Editing a nanobody against an Actinomycetes carrier domain-containing protein

Target, a carrier domain-containing protein from Actinomycetes: MTAPWDSAFESILRSVLRTLSDAEPLRADLELAAAGLDSMASVELLLMLEETYGVEIPDELLQPVTFATAGSLWQAVSGLPSAEPRA

Starting nanobody, numbered sequentially along its chain: EVQLVESGGGLVQPGGSLTLSCAASGFTFSSYLMAWYRQAPGKKRELVAGILRSGRALYMDSVKGRFTISRDNAKNSVYLQMNSLRAEDTAVYYCAALDPASGDLTYWGQGTLVTVSS

Co-folded model of the target and the binder:
Amino acid sequence: MTAPWDSAFESILRSVLRTLSDAEPLRADLELAAAGLDSMASVELLLMLEETYGVEIPDELLQPVTFATAGSLWQAVSGLPSAEPRA
Amino acid sequence: EVQLVESGGGLVQPGGSLTLSCAASGFTFSSYLMAWYRQAPGKKRELVAGILRSGRALYMDSVKGRFTISRDNAKNSVYLQMNSLRAEDTAVYYCAALDPASGDLTYWGQGTLVTVSS
Repeated sequence: MTAPWDSAFESILRSVLRTLSDAEPLRADLELAAAGLDSMASVELLLMLEETYGVEIPDELLQPVTFATAGSLWQAVSGLPSAEPRA
Repeated sequence: EVQLVESGGGLVQPGGSLTLSCAASGFTFSSYLMAWYRQAPGKKRELVAGILRSGRALYMDSVKGRFTISRDNAKNSVYLQMNSLRAEDTAVYYCAALDPASGDLTYWGQGTLVTVSS
């Protein structure tokens, strides 16, 4: 498997995407709305991602295109500077 | 033994205010993301607000501007200040702790009932 993200990102997405089966691969082109992402799951996802990666997702990135696919979401998150200083 | 104990629910008139409290024990409170969820009769449980370990808060649009989530790590407590209450806010409110490493909701409280009625 050549997913662009780590296991934490995958676990977070699977926790909010209740229609995605455990056997189904989480592909970068997966359309999140079709997999069950709604407005509530989107906020839950933001909470988990910001906490896990230590980032603050700016309002300008909170657009439908950012949440269109697993890949677009990962690109937005992985491109952000850490909100917490390094040790 | 992990416990999350909600309190502060009650009957309030539309436009009124309540403060919910959640006292936590049995885990390292400061290491968890905390959230409030609610469940109205006949509906699915829904997120209300969440608060990161840093103190950053996120809100569902339905409550933004009316509700404030806060945490006090020294008291192992999380709070929900609810203002401008509406009939739609009637629900059992649950405190929850999320483990950011797993992405799963790990612990839940028993809930406290808030009724908004004239």

All structures and binding effects described here are computed, not measured.

What does L58D do in the binder's CDR2? Prediction: affinity decreases sharply. The leucine rests against L46 and L47 on a target helix, a greasy patch where a charged aspartate is probably costly to bury.

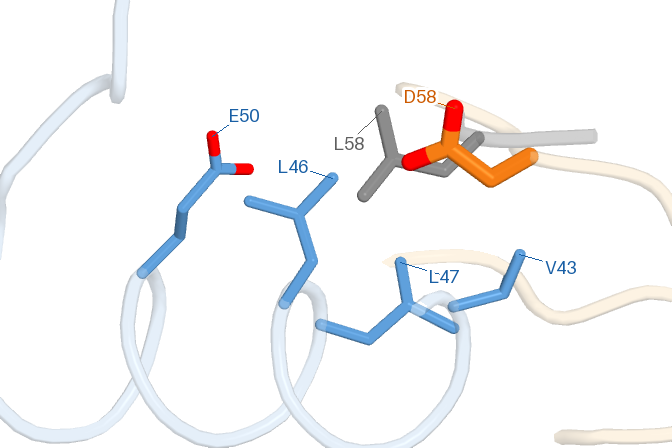
L58D, with the old side chain in gray, the new in orange and target V43, L46, L47 and E50 in blue. These views use one predicted model apiece and draw its polar contacts as dashes; some don't hold up in repeat predictions, and the text doesn't count them.

How does G103A fare in CDR3? Prediction: the mutant scores level with the baseline, and glycine stays. Glycine grazes target S15 and M48, and alanine adds only faint contact with target S11 and I12.

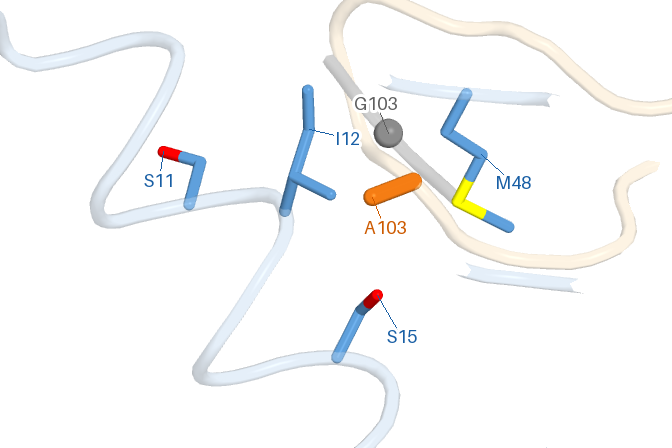
G103A beside target S11, I12, S15 and M48.

What about S102R, one position earlier? Prediction: the modelled interface improves, and this mutant becomes the baseline. Serine only brushes target S11, whereas arginine has a backbone hydrogen bond with it. No salt bridge appears, so the benefit may lie in how the loop sits.

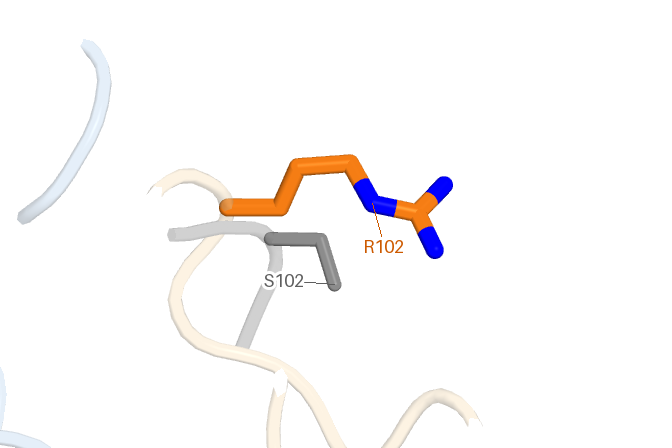
S102R, with no target residue near enough to draw.

What follows from reversing a CDR3 charge with D104K? Prediction: the mutant scores far below the baseline. The aspartate lies lightly against target S15 and M48, and with lysine the model cannot place the binder reliably. Such slight contacts do not explain the loss.

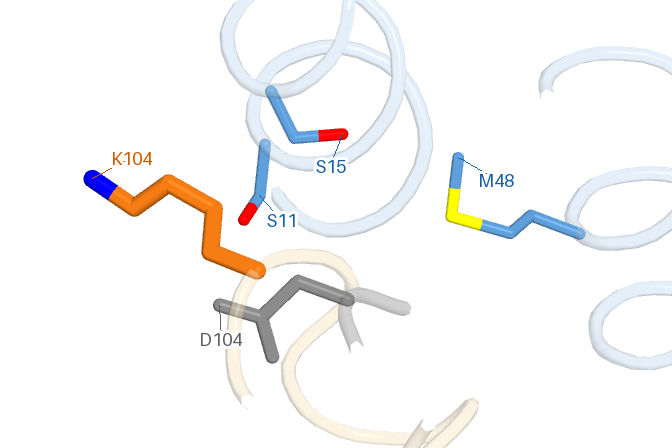
D104K near target S11, S15 and M48.

How does CDR2 respond to R53G+R56G? Prediction: the pair is expected to reduce affinity greatly. Binder R53 forms a salt bridge with target E51, and binder R56 does so with target E50 and E56. Glycines cannot pair with this acidic patch and may also loosen the loop, though the two edits cannot be judged separately.

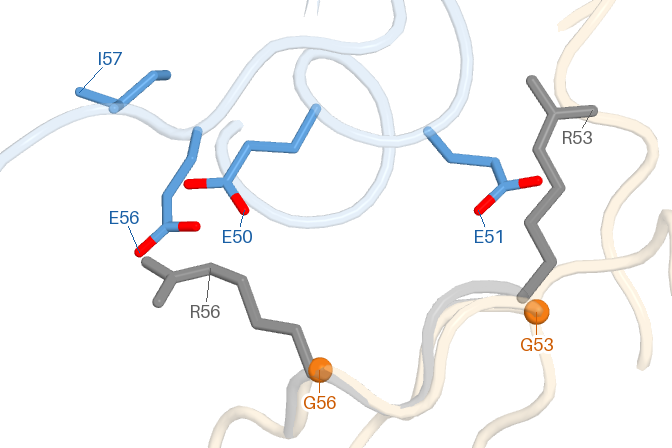
R53G+R56G laid onto the earlier pose, with target E50, E51, E56 and I57.

What happens with R53K+G103L, spanning CDR2 and CDR3? Prediction: the modelled interface deteriorates badly. Lysine keeps the charge but may not reproduce arginine's pairing with target E51. Leucine adds bulk where glycine skims target I12, S15 and M48. Either edit could be responsible.

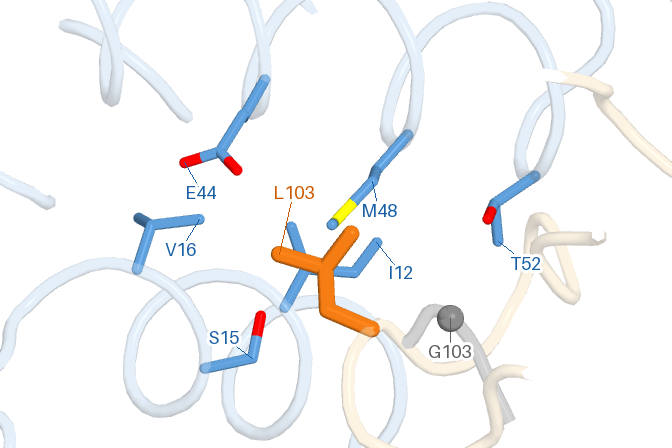
G103L laid onto the earlier pose, with target residues including I12, S15 and M48.

What is the effect of L33R in CDR1? Prediction: this mutant is much less likely to bind, by the model. The leucine nestles against target L47, M48 and E51. Although that glutamate offers an opposite charge, arginine probably suits the two hydrophobic neighbours poorly.

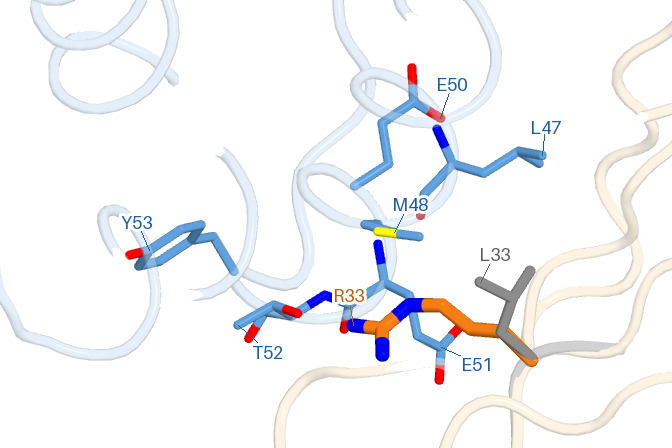
L33R laid onto the earlier pose, with target residues including L47, M48 and E51.

What does one added methyl group, G50A, do in CDR2? Prediction: affinity decreases steeply. The glycine only just reaches target L47, and the alanine version finds no dependable binding position. Having no side chain here may leave room for that target leucine.

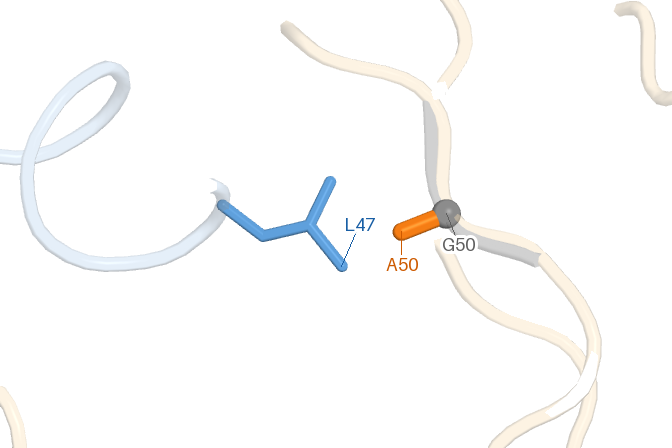
G50A laid onto the earlier pose, next to target L47.

How does S31D+L105I, in CDR1 and CDR3, compare? Prediction: it scores far below the baseline. Binder S31 makes glancing contact with target E51, while binder L105 has no lasting partner on the target. Repulsion between the new aspartate and the glutamate is plausible, but neither edit is isolated.

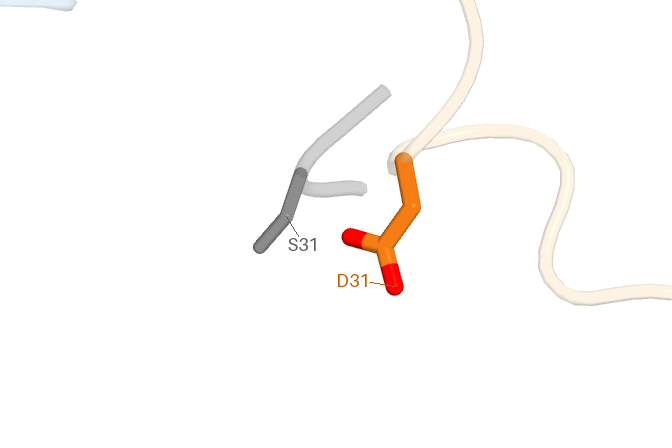
S31D, with no target residue within drawing range.

And G50L+L105Y? Prediction: a large reduction in affinity is expected. Binder position 105 has no stable target contact to lose, while leucine at 50 could crowd target L47. That reading agrees with G50A, although the tyrosine may contribute.

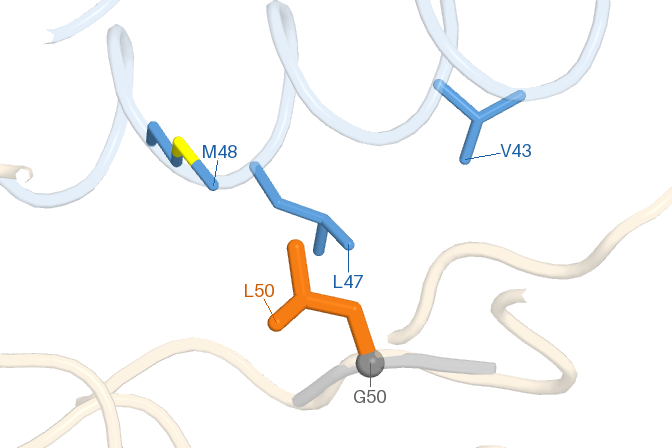
G50L laid onto the earlier pose, with target V43, L47 and M48.

What comes of S31A+G103P? Prediction: binding becomes much less likely in the model. Alanine removes a hydroxyl near target E51, and proline constrains the CDR3 backbone beside target I12, S15 and M48. A distorted loop is one possible cause, but the pair leaves this unsettled.

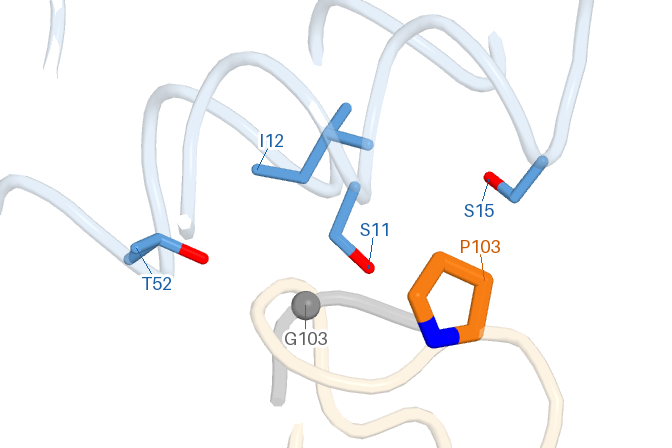
G103P laid onto the earlier pose, with target S11, I12, S15 and T52.

How does CDR3 take L98V+D104L? Prediction: the modelled interface deteriorates severely. Binder L98 leans on target M48, which a shorter valine may fail to reach. The other edit removes a charge from the fringe of target S15 and M48, and its share of the loss is unknown.

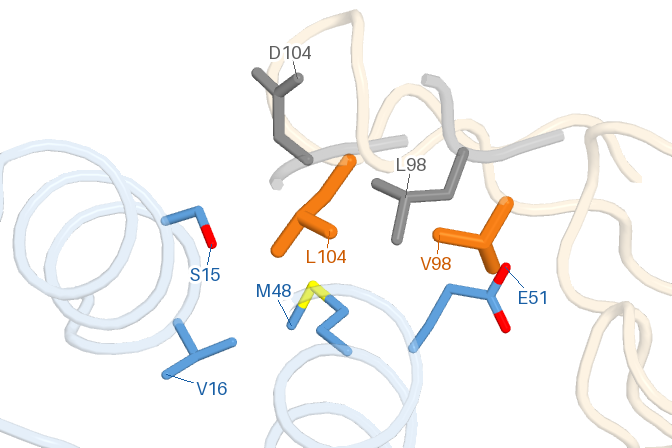
L98V+D104L with target S15, V16, M48 and E51.

What does P100A+D104K do in the same loop? Prediction: affinity increases, and both edits join the baseline. Where proline only skirted target E51 and T52, alanine settles against target M48 and E51, and binder A101 gains a backbone hydrogen bond to target T52. Meanwhile, binder L98 loses its packing with target M48, and K104 holds no persistent target contact.

D104K alone scored far below this same baseline, so P100A changes how the lysine is tolerated. Removing the proline ring may let the loop reseat itself, although P100A is never tested alone.

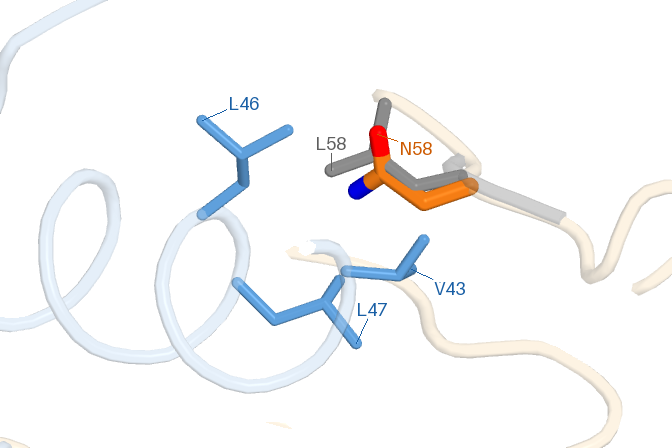
P100A+D104K, with the old binder laid onto the new pose and target M48, E51 and T52 drawn.

What about L105I+T106A, further along CDR3? Prediction: the mutant scores above the baseline and replaces it. Neither position engages the target consistently before or after, so the contacts offer no explanation. An indirect effect on loop shape is possible.

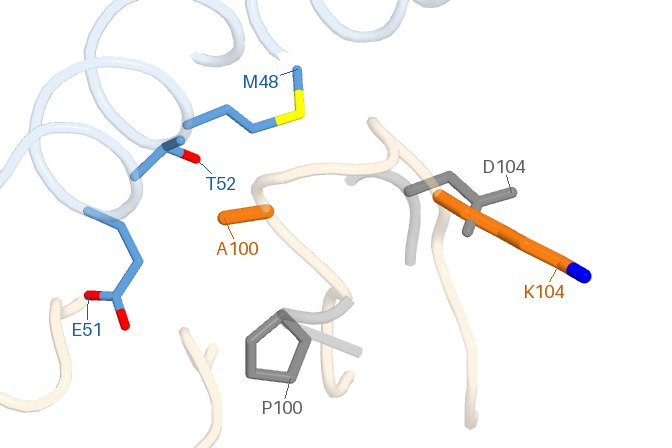

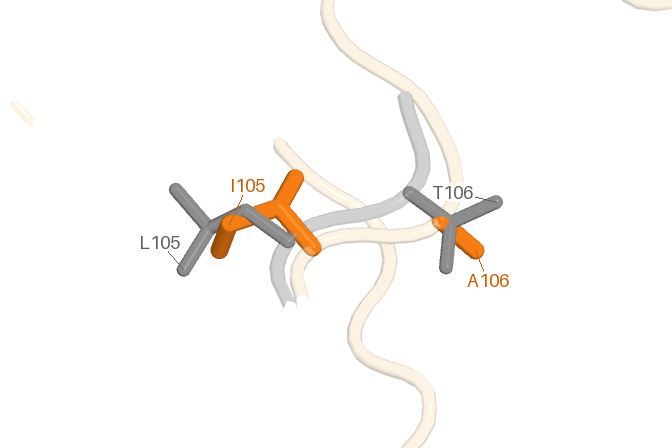

L105I+T106A, with no target residue close enough to show.

What happens when L33W+G103Y introduces two aromatic side chains? Prediction: affinity decreases markedly. Tryptophan may be too large for the leucine's place against target L47, M48 and E51. Binder G103 now has a backbone hydrogen bond with target S15, which tyrosine could disturb. The loss could come from either or both.

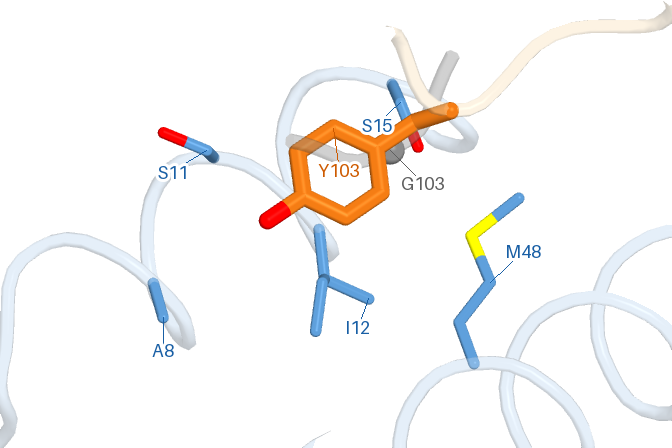
G103Y with target A8, S11, I12, S15 and M48.

How does L52I+R53M fare in CDR2? Prediction: it scores below the baseline. Isoleucine keeps contact with target L47 and E51 but loses target E50. Methionine retains the packing and backbone hydrogen bond with target E51 but cannot form the salt bridge. Binder L47 also loses its packing against target L47. The missing charge is a plausible cause, though the lost packing may matter too.

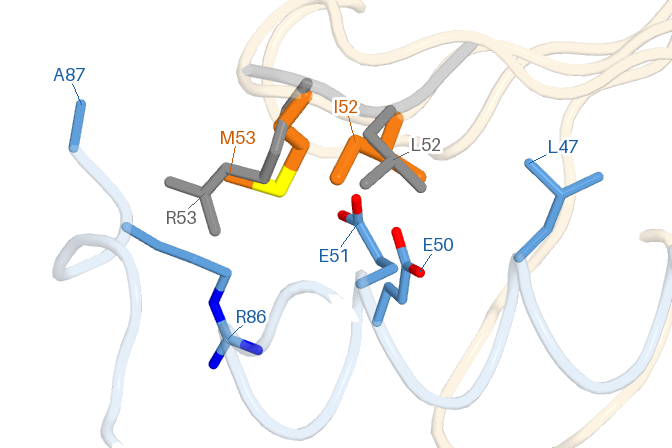
L52I+R53M with target L47, E50, E51, R86 and A87.

The best design overall carries P100A+S102R+D104K+L105I+T106A, all in CDR3. It scores far above the starting nanobody, and its interface is modelled with confidence.

Final sequence: EVQLVESGGGLVQPGGSLTLSCAASGFTFSSYLMAWYRQAPGKKRELVAGILRSGRALYMDSVKGRFTISRDNAKNSVYLQMNSLRAEDTAVYYCAALDAARGKIAYWGQGTLVTVSS

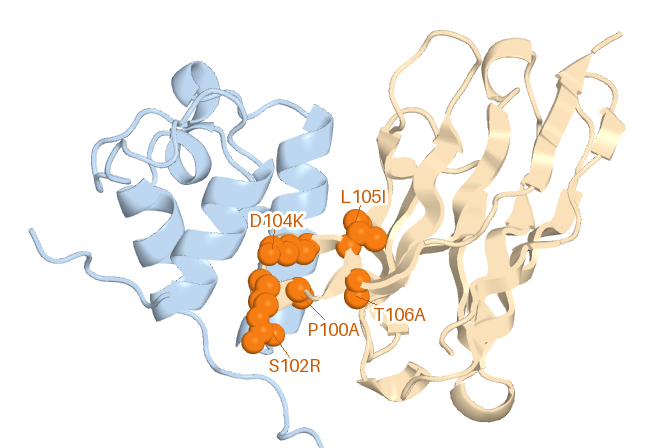
The final complex, with the target pale blue, the binder pale orange and side chains that differ from the start as orange spheres.

For this target, the predictions favor a hydrophobic core bordered by positive charge. Binder leucines 33, 47, 52 and 58, together with M60, cover the helical surface formed by target M40, V43, L46, L47 and M48, while binder Y37 hydrogen-bonds to target E44. At the edge, binder R53 and R56 pair with target E51 and E50, respectively.

In CDR3, the favored design uses small residues for a close approach: A100 lies against target M48 and E51, while A101 and G103 have backbone hydrogen bonds with target T52 and S15. The predictions also prefer arginine to serine at binder 102, accept K104 only alongside A100, and favor I105 with A106 for reasons the contacts do not reveal.

They argue against aspartate or asparagine at binder 58, arginine at 33 and even a small side chain at 50. Less certainly, because the evidence comes from paired edits, they also discourage replacing the CDR2 arginines or putting a bulky residue or proline at 103.